Target: 4-oxalocrotonate tautomerase from Orbaceae, possibly one domain of it: MPILTLTTSIAITESKQEKIAKSLTTLTSQCLHKNKDVTMVNIVPDHGLWFGANGLVTDAVYQLSIFITAGTNTEKDIVSWLDETWQYLRKELDIADDSVCYTSVLNNDGTNWGFNGINQSTRNKT
Starting antibody, heavy then light variable domain, each chain numbered sequentially from 1: VH: QVQLVQSGPEVKKPGTSMKISCKASGFDISMSFMQWVRQARGQRLEWIGWISPFSGNTNYAQKFQERVTITRDMSTSTAYMELSSLRSEDTAVYYCAAMLLGDEYFAYWGQGTLVTVSS VL: DIQMTQSPSSLSASVGDRVTITCRASQSVYSDLNWYQQKPGRAPKLLIYAASSLQSGVPSRFSGSGSGTDFTLTISSLQPEDFATYYCQQDYGYTYTFGQGTKLEIK

Predicted structure:
Amino acid sequence: MPILTLTTSIAITESKQEKIAKSLTTLTSQCLHKNKDVTMVNIVPDHGLWFGANGLVTDAVYQLSIFITAGTNTEKDIVSWLDETWQYLRKELDIADDSVCYTSVLNNDGTNWGFNGINQSTRNKT
Amino acid sequence: QVQLVQSGPEVKKPGTSMKISCKASGFDISMSFMQWVRQARGQRLEWIGWISPFSGNTNYAQKFQERVTITRDMSTSTAYMELSSLRSEDTAVYYCAAMLLGDEYFAYWGQGTLVTVSS
Amino acid sequence: DIQMTQSPSSLSASVGDRVTITCRASQSVYSDLNWYQQKPGRAPKLLIYAASSLQSGVPSRFSGSGSGTDFTLTISSLQPEDFATYYCQQDYGYTYTFGQGTKLEIK
């Protein structure tokens, strides 16, 4: 039941946002074995991003994060997902190879997060 | 136009290996999960495994894990499936298929490759 | 593995009939269920994905419904070209499994 957030310096059309959301959902389902039917993708386009303490980045860049339940993925799964999302987003957003785009995997204890008032530990037991 | 073209039929002896190619055109193979499925005569479709879009990680059905290897060559846009230690029950039509990113579910299939395993 | 069970195994129907084929999963697959049509000697063709979404180029007489463990493919007015075997397939798990198929014959 992951939550993804993609923040990027680029303006993205609504139709391209839909394509990106679907593609990230597929990569997350296949690489991290997450249920695509309860995967949420938040896209924040045209956002100010600062790097190197020198000011606003003017090139195309992004930051990607995902919340997942701790202990539900191996390091191999995570390495695969990191690589696949980088290669996809680099192509889709036309990111230069020397750009720095941070991606983070937030492994949350299943008691500490959930949806609609029920934590992930309780949902996983059913 | 999207096409998946597989290598031709094969006749193999038990205990040998076979390797089928699947050449993709009209789409970016690095933007898809390449899938392999087989069907014995009069039997259900049986999923064998996939290879991931970029990292080359594979996922195999448990039945095949000790005998199957799925690979690809990005420079030729070709996926491969090799099955070793062949038995007569491996006689089937083998299909490749693609699940494209952005289209959520794959819709494209190769024409199938008949592999016959007999002594 | 998630087992997929189709019903019936075969059926005969006339042109214009409404036909219903069912698929049951051994555990909840949410809406992660696809339907395929296969004609003899041909590769499968995707009809329905995500339980109810019609694939581009597929006639609107085909529809899918259900969620969880129980799913239905419906052909609202059977046509002669609908003679085929139909398969359900789950894509919820990390391994894909297919139903045993339903052979549809046109009277």

Every structure and every binding outcome below is computed; no laboratory affinity measurement stands behind any of them.

## Mutant 1: heavy 31 and 99, light 31

This mutant combines heavy Met31 to Ile, heavy Met99 to Tyr and light Ser31 to Arg. Heavy Met31, in CDR-H1, lies against the target's Tyr88, and heavy Met99, in CDR-H3, against its Gln30. Light Ser31, in CDR-L1, has no steady partner. With these three changes, predicted target binding is preserved, and the working design stays as it is. The pose shifts: heavy Ile31 now meets Lys91, heavy Tyr99 sits only loosely near Thr26 and Gln30, and light Arg31 forms a salt bridge with Asp37. Heavy Trp50 loses its contacts with Gln30, so gains and losses probably cancel.

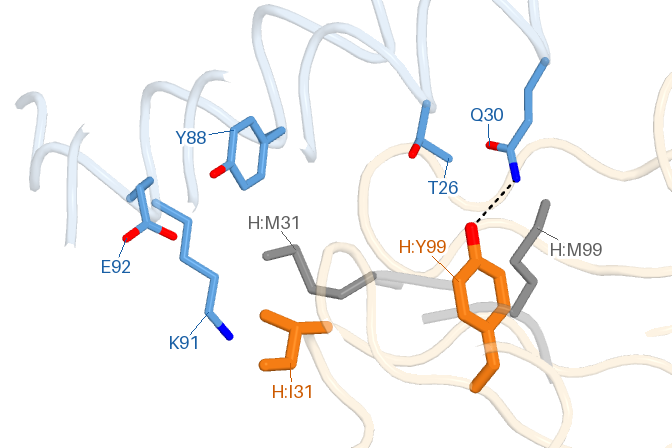
Heavy Met31 to Ile and heavy Met99 to Tyr near target residues Thr26, Gln30, Tyr88, Lys91 and Glu92, with old side chains gray, new ones orange and the target's blue. The close-ups each come from a single predicted structure, whose polar contacts are dashed; the description keeps to bonds found in a majority of the models.

## Mutant 2: heavy 53, 54 and 56

Three neighbors in CDR-H2 change together: heavy Pro53 to Lys, heavy Phe54 to Tyr and heavy Gly56 to Ile. Pro53 rests on the target's Glu84. Phe54 covers Asp83 and Gln87 and hydrogen-bonds to Glu84 through its own backbone, while Gly56 just grazes Glu84. The effect on predicted binding, judged against the working design, is a large reduction, so none of the changes is kept. The model finds no placement it trusts for the new side chains. A lysine near Glu84 looks reasonable on charge alone, so the contacts leave this fall unexplained.

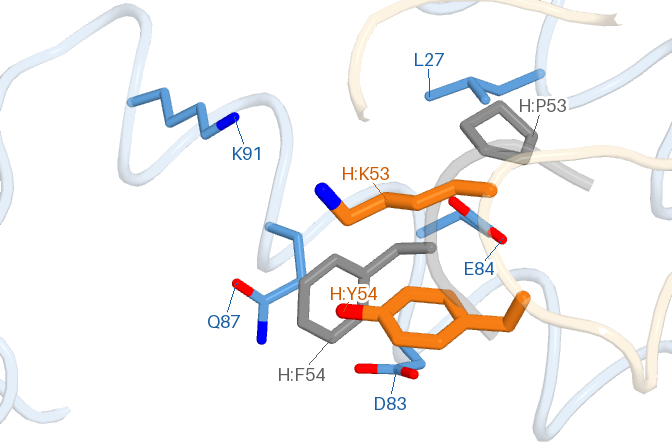
Heavy Phe54 to Tyr and heavy Pro53 to Lys, laid onto the earlier design's pose, with target residues Leu27, Asp83, Glu84, Gln87 and Lys91.

## Mutant 3: heavy 57, light 92

The changes are heavy Asn57 to Asp, in CDR-H2, and light Tyr92 to Phe, in CDR-L3. Asn57 hydrogen-bonds to the target's Ser80, and Tyr92 lies against its Asn35. Here's the takeaway for the pair: predicted binding holds steady, and the working design is unchanged. Asp57 keeps the hydrogen bond to Ser80, and Phe92 still covers Asn35, although nearby light Tyr94 loses its hydrogen bond to the backbone of His33. Phenylalanine keeps the aromatic ring of tyrosine, which may be what matters most at light 92.

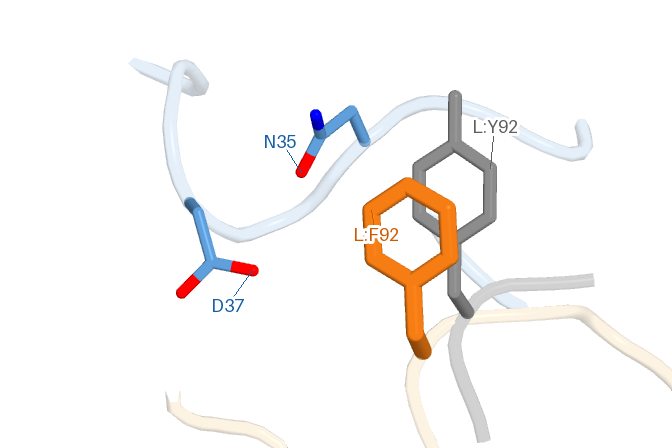
Light Tyr92 to Phe with target residues Asn35 and Asp37.

## Mutant 4: heavy 102, light 94

Let's talk about heavy Gly102 to Glu, in CDR-H3, with light Tyr94 to Asn, in CDR-L3. Gly102 offers a backbone hydrogen bond to the target's Ser23. Tyr94 lies on His33 and hydrogen-bonds to that residue's backbone. Together the changes help predicted binding, and both are carried forward. Heavy Glu102 now lies against Lys19, where its negative charge is likely to be welcome. Light Asn94 hydrogen-bonds to His33 and to the backbone of Gln30. Heavy Leu101 also settles onto Ser23 and makes a backbone hydrogen bond to Thr26, while light Asp32 gains a salt bridge with Lys36. Which change matters more is not separated.

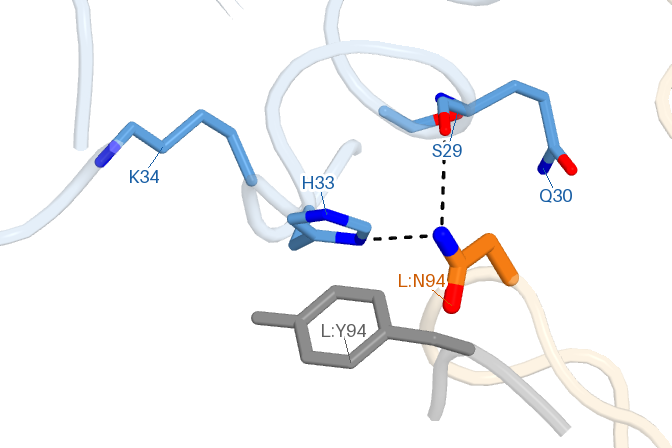
Light Tyr94 to Asn with target residues Ser29, Gln30, His33 and Lys34.

## Mutant 5: heavy 50, light 30 and 32

Next come heavy Trp50 to Ser, light Tyr30 to Val and light Asp32 to Lys. Trp50, in CDR-H2, stacks its bulk on the target's Gln30 and hydrogen-bonds to it. In CDR-L1, Tyr30 covers Asp37, and Asp32 pairs with Lys36 despite lying close to the like-charged Asp37. In this mutant, predicted target binding is greatly diminished, and the working design stands. Heavy Ser50 reaches nothing steadily, light Val30 still touches Asp37, and light Lys32 hovers near it. Light Asp91 also loses its salt bridge with Lys36. Placing a positive charge beside Lys36 is a plausible cost, but the loss of Trp50 could matter as much.

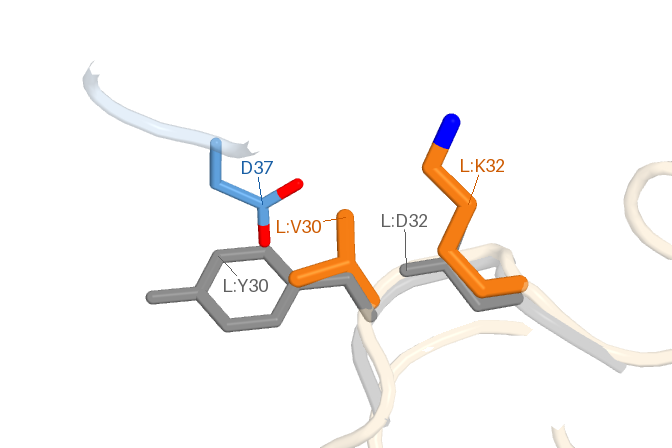
Light Asp32 to Lys and light Tyr30 to Val, with the old binder laid onto the new pose, near target residue Asp37.

## Mutant 6: light 32 and 94

Here light Asp32 becomes Tyr and light Asn94 becomes Arg. Asp32 holds its salt bridge with the target's Lys36, and Asn94 touches Gln30 and His33, with hydrogen bonds to both. The effect on predicted binding, judged against the working design, is a reduction, and neither change is kept. Yet the new contacts look rich: light Tyr32 hydrogen-bonds to the backbone of Lys34, Asn35 and Lys36, and light Arg94 keeps His33 and adds a salt bridge with Asp77. Heavy Trp50, meanwhile, lets go of Gln30. The contacts do not clearly explain the drop.

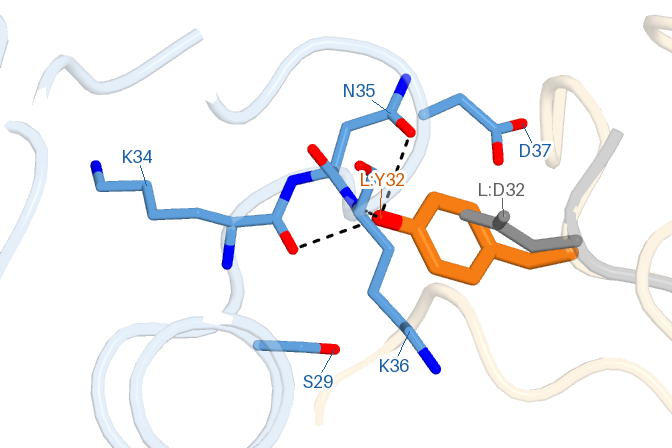
Light Asp32 to Tyr, with the old binder laid onto the new pose, near target residues Ser29, Lys34, Asn35, Lys36 and Asp37.

## Mutant 7: heavy 52, light 91

The changes are heavy Ser52 to Tyr, in CDR-H2, and light Asp91 to Glu, in CDR-L3. Ser52 hydrogen-bonds to the target's Glu84. Asp91 forms a salt bridge with Lys36 and a backbone hydrogen bond to the same residue. Here's the takeaway for this pair: predicted binding deteriorates sharply, and the working design is retained. The model gives no reliable position for either new side chain, so there are no contacts to read. Tyrosine is far larger than serine, and crowding at heavy 52 is one possible reason.

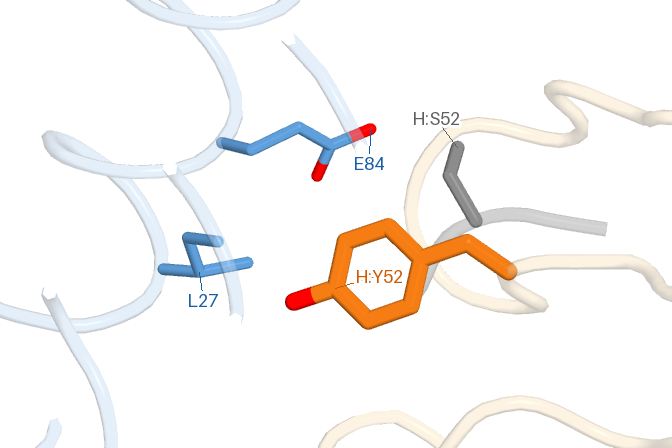
Heavy Ser52 to Tyr with target residues Leu27 and Glu84.

## Mutant 8: heavy 52, light 32

Let's talk about heavy Ser52 to Pro with light Asp32 to Ser. The old residues are the hydrogen-bonding partner of the target's Glu84 and the salt-bridge partner of its Lys36. The two changes leave predicted binding about where it was, and the working design does not move. Heavy Pro52 rests on Glu84, while light Ser32 only brushes Lys36. Heavy Trp50 loses Gln30, but heavy Pro53 reaches Leu27, light Tyr30 reaches Asn35, and light Ser31 hydrogen-bonds to Asp37. These gains may compensate for the missing charge pair.

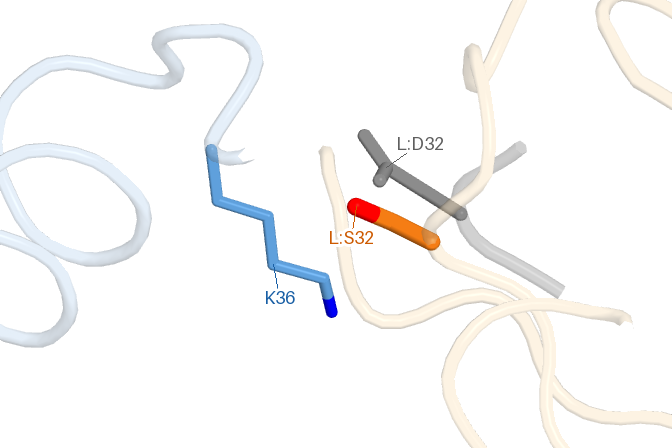
Light Asp32 to Ser, with the old binder laid onto the new pose, near target residue Lys36.

## Mutant 9: heavy 28, light 93

This mutant carries heavy Asp28 to Met, in CDR-H1, and light Gly93 to Thr, in CDR-L3. Asp28 forms a salt bridge with the target's Lys91, and Gly93 makes a backbone hydrogen bond to Gln30. Predicted target binding is greatly diminished, and both changes are dropped. Neither heavy Met28 nor light Thr93 holds a steady contact, and heavy Glu104 loses its hydrogen bond to Thr26. Methionine has no charge to offer Lys91, which may contribute, though the change at Gly93 could be equally to blame.

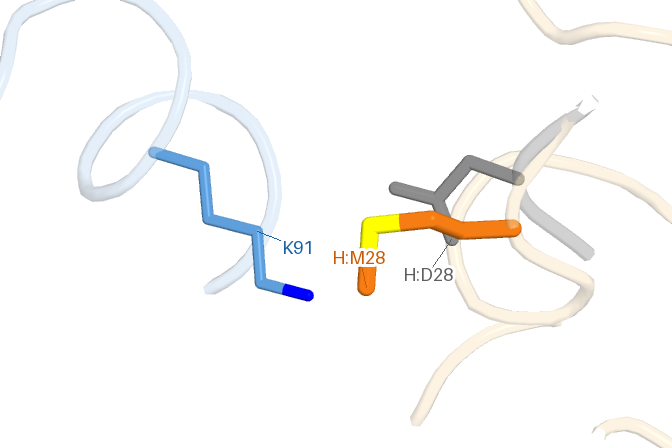
Heavy Asp28 to Met with target residue Lys91.

## Mutant 10: heavy 31 and 33, light 91

Three changes arrive together: heavy Met31 to Asp, heavy Phe33 to Tyr and light Asp91 to Leu. Met31 touches the target's Tyr88 and Lys91, Phe33 lies over Thr26, Leu27 and Gln30, and Asp91 pairs with Lys36. The effect on predicted binding, judged against the working design, is an improvement, and all three are carried forward. The pose shifts. Heavy Asp31 takes up a salt bridge with Lys91 as heavy Asp28 gives up its own, heavy Tyr33 hydrogen-bonds to Gln30, and light Leu91 hardly meets Lys36. Heavy Phe54 now reaches Lys91 too. The added polar groups in CDR-H1 suit Lys91 and Gln30, a likely but unisolated reason.

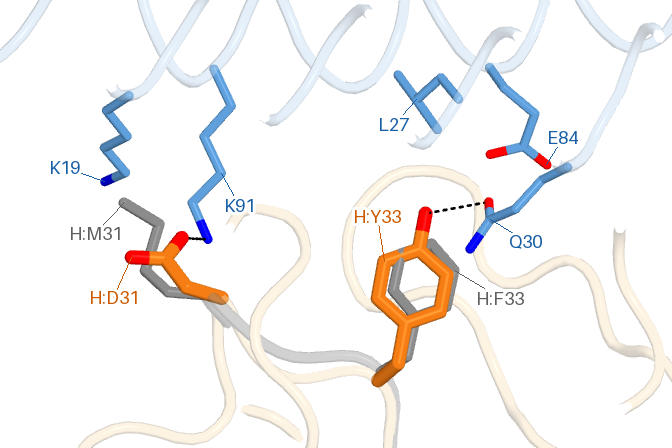
Heavy Phe33 to Tyr and heavy Met31 to Asp, with the old binder laid onto the new pose, near target residues Lys19, Leu27, Gln30, Glu84 and Lys91.

## Mutant 11: light 32 and 96

The changes are light Asp32 to Glu and light Tyr96 to Phe. Asp32 has its salt bridge with the target's Lys36, and Tyr96, in CDR-L3, hydrogen-bonds to Gln30. Here's the takeaway for the two: predicted binding deteriorates, and the working design stays put. Light Glu32 keeps the salt bridge, with Asp37 uncomfortably close. Light Phe96 retains only a slight contact with Gln30. Phenylalanine lacks the hydroxyl that lets tyrosine hydrogen-bond, and that is the likelier cost.

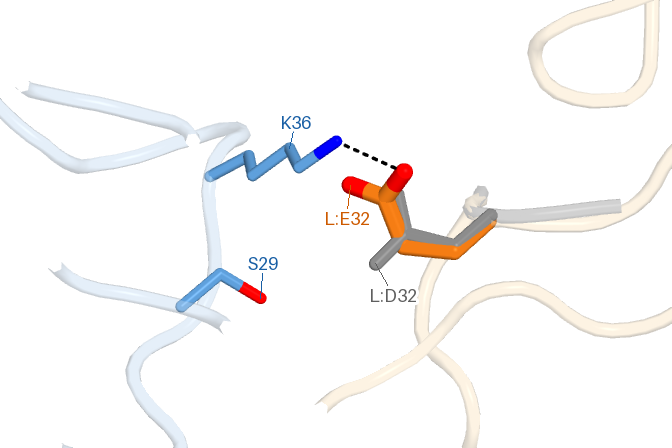
Light Asp32 to Glu with target residues Ser29 and Lys36.

## Mutant 12: light 32 and 92

Let's talk about light Asp32 to Glu again, now beside light Tyr92 to Phe. Asp32 still pairs with the target's Lys36. In the current pose, Tyr92 lies on His33 and hydrogen-bonds to its backbone. The pair doesn't change predicted binding appreciably, and the working design remains. Light Glu32 hydrogen-bonds to Ser29 and rests against Lys36, while light Phe92 stays on His33 without the hydrogen bond. Since Glu32 is tolerated here, the earlier drop with Phe96 points more toward the loss of Tyr96.

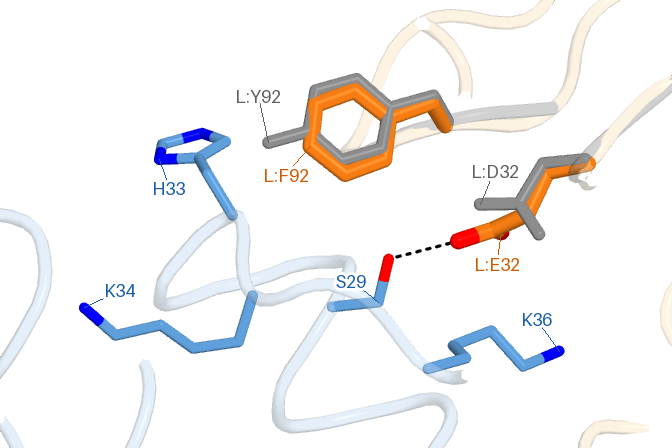
Light Asp32 to Glu and light Tyr92 to Phe with target residues Ser29, His33, Lys34 and Lys36.

## Mutant 13: heavy 52, light 94 and 96

Here heavy Ser52 becomes Glu, light Asn94 becomes Asp and light Tyr96 becomes Gln. Ser52 hydrogen-bonds to the target's Glu84, while Asn94 and Tyr96 both meet Gln30, the latter through a hydrogen bond. Predicted target binding is greatly diminished in this mutant, and nothing is carried forward. The model cannot place the new side chains with confidence. Glutamate at heavy 52 would face Glu84 with a like charge, a plausible contributor among three changes.

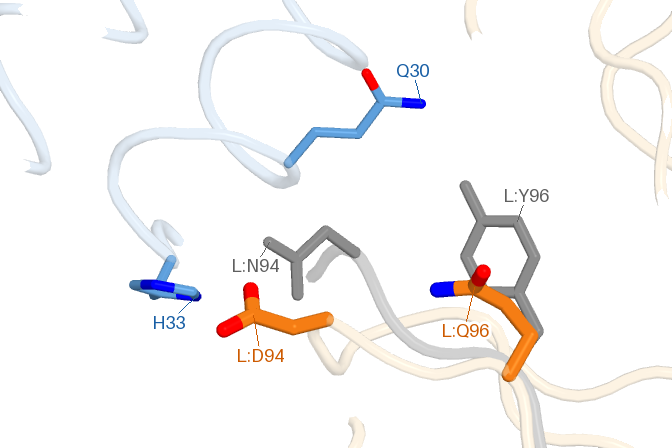
Light Asn94 to Asp and light Tyr96 to Gln, laid onto the earlier design's pose, with target residues Gln30 and His33.

## Mutant 14: heavy 100, light 92

Heavy Leu100 to Lys, in CDR-H3, is joined by light Tyr92 to Phe. Leu100 has no steady contact with the target, and Tyr92 holds His33 as before. The effect on predicted binding, judged against the working design, is an improvement, and both changes are carried forward. Heavy Lys100 also touches nothing steadily, light Phe92 keeps its place on His33, and heavy Asp31 even loses its salt bridge with Lys91. The contacts do not explain the gain.

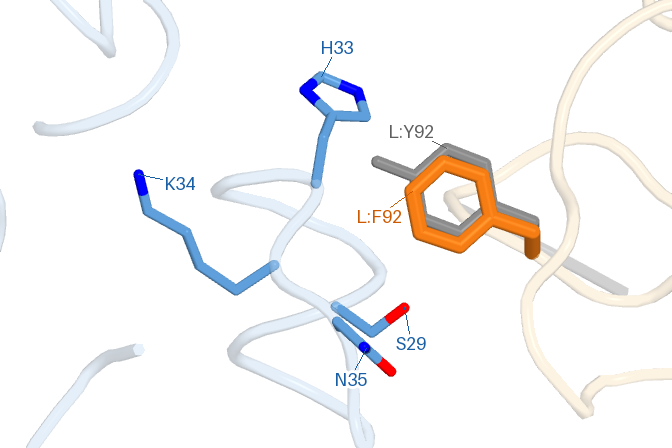
Light Tyr92 to Phe with target residues Ser29, His33, Lys34 and Asn35.

## Mutant 15: heavy 30, 52 and 101

The changes are heavy Ser30 to Glu, heavy Ser52 to Glu and heavy Leu101 to His. Ser30 makes a backbone hydrogen bond to the target's Lys91, and Ser52 now only skims Glu84. Leu101, in CDR-H3, nestles among Ser23, Thr26, Leu27 and Tyr88, with a backbone hydrogen bond to Thr26. Here's the takeaway for the trio: predicted binding deteriorates sharply, and the working design is kept. No trustworthy placement emerges for the new residues. Exchanging greasy leucine for polar histidine probably sacrifices packing, though the other two changes may share the blame.

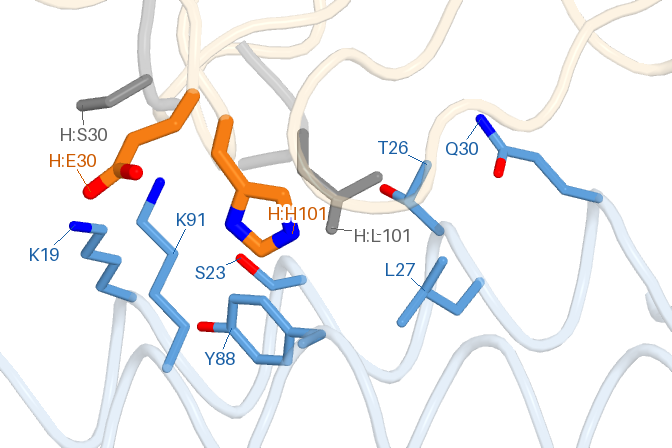
Heavy Leu101 to His and heavy Ser30 to Glu, laid onto the earlier design's pose, with target residues Lys19, Ser23, Thr26, Leu27, Gln30, Tyr88 and Lys91.

## Mutant 16: heavy 52, 102 and 104

Let's talk about heavy Ser52 to Arg, heavy Glu102 to His and heavy Glu104 to Gln. Ser52 sits loosely by the target's Glu84, Glu102 lies against Lys19 and Lys22, and Glu104 pairs with Lys36 while touching Thr26. Together the changes badly hurt predicted binding, and they are set aside. Heavy Arg52 does gain a salt bridge with Glu84, and heavy Gln104 hydrogen-bonds to Thr26 and to the backbone of Lys22. Heavy His102 keeps only Lys19. Removing two negative charges from a lysine-rich patch is the likeliest cost.

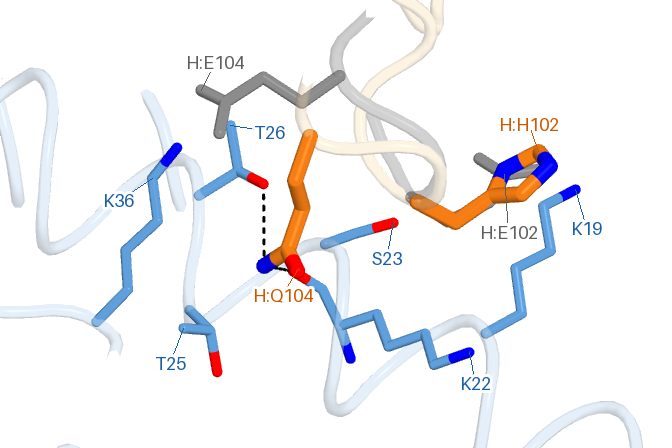
Heavy Glu104 to Gln and heavy Glu102 to His with target residues Lys19, Lys22, Ser23, Thr25, Thr26 and Lys36.

## Mutant 17: heavy 33 and 55, light 31

This mutant has heavy Tyr33 to Ile, heavy Ser55 to Leu and light Ser31 to Asn. Tyr33 hydrogen-bonds to the target's Gln30, Ser55 to Glu84, and light Ser31 to Asp37. Predicted target binding is greatly diminished, and the working design stands. Heavy Ile33 still covers Gln30, heavy Leu55 spreads over Ser80, Asp83 and Glu84, and light Asn31 keeps Asp37. Isoleucine and leucine cannot supply the side-chain hydrogen bonds of tyrosine and serine, which may explain part of the fall.

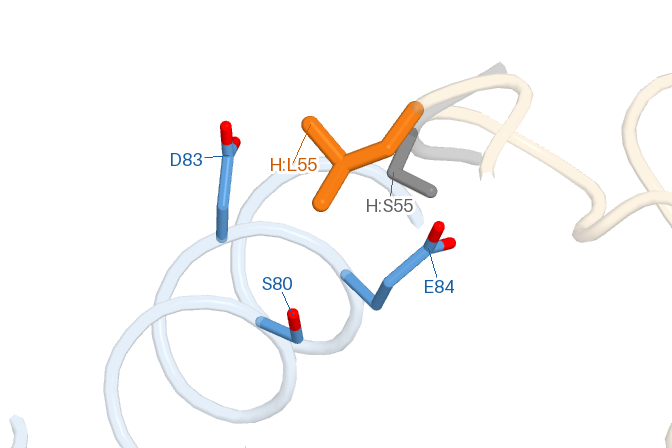
Heavy Ser55 to Leu, with the old binder laid onto the new pose, near target residues Ser80, Asp83 and Glu84.

## The final design

The best design is therefore the one carrying heavy Asp31, Tyr33, Lys100 and Glu102 with light Leu91, Phe92 and Asn94. Its predicted binding is far better than that of the starting antibody: VH: QVQLVQSGPEVKKPGTSMKISCKASGFDISDSYMQWVRQARGQRLEWIGWISPFSGNTNYAQKFQERVTITRDMSTSTAYMELSSLRSEDTAVYYCAAMKLEDEYFAYWGQGTLVTVSS VL: DIQMTQSPSSLSASVGDRVTITCRASQSVYSDLNWYQQKPGRAPKLLIYAASSLQSGVPSRFSGSGSGTDFTLTISSLQPEDFATYYCQQLFGNTYTFGQGTKLEIK

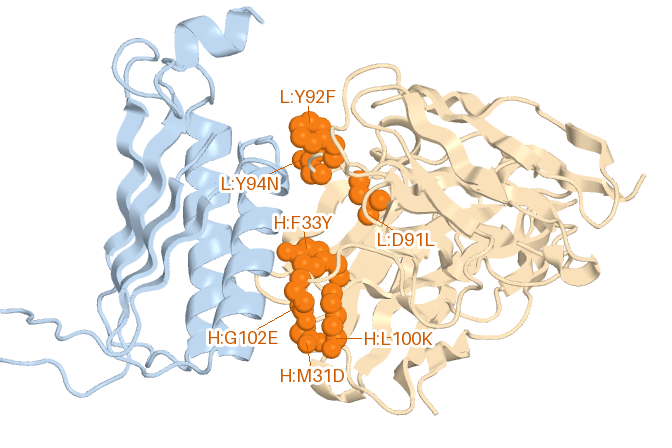
The whole final complex, target pale blue and binder pale orange, with the side chains that differ from the start as orange spheres.

## What this target wants from a binder

The predictions favor negative charge opposite the target's lysines: heavy Glu102 by Lys19 and Lys22, and heavy Glu104 and light Asp32 by Lys36. Light 32 has some latitude, since Glu and Ser each appear in a mutant that holds steady, but Lys and Tyr appear only in weaker ones.

Around Gln30, they favor tyrosine at heavy 33 and light 96, where a ring and a hydroxyl both serve, and tryptophan at heavy 50. An aromatic residue suits light 92 beside His33, and Phe is enough. Heavy Leu101 should stay greasy, in its pocket of Ser23, Thr26, Leu27 and Tyr88.

Near Glu84, small is safer. Heavy 52 tolerates Ser or Pro, while Tyr, Glu and Arg all coincide with large predicted losses, and heavy Ser55 is best left alone. Most of these changes were tested in company, so the blame at any single position remains provisional, and the benefit of heavy Lys100 is unexplained.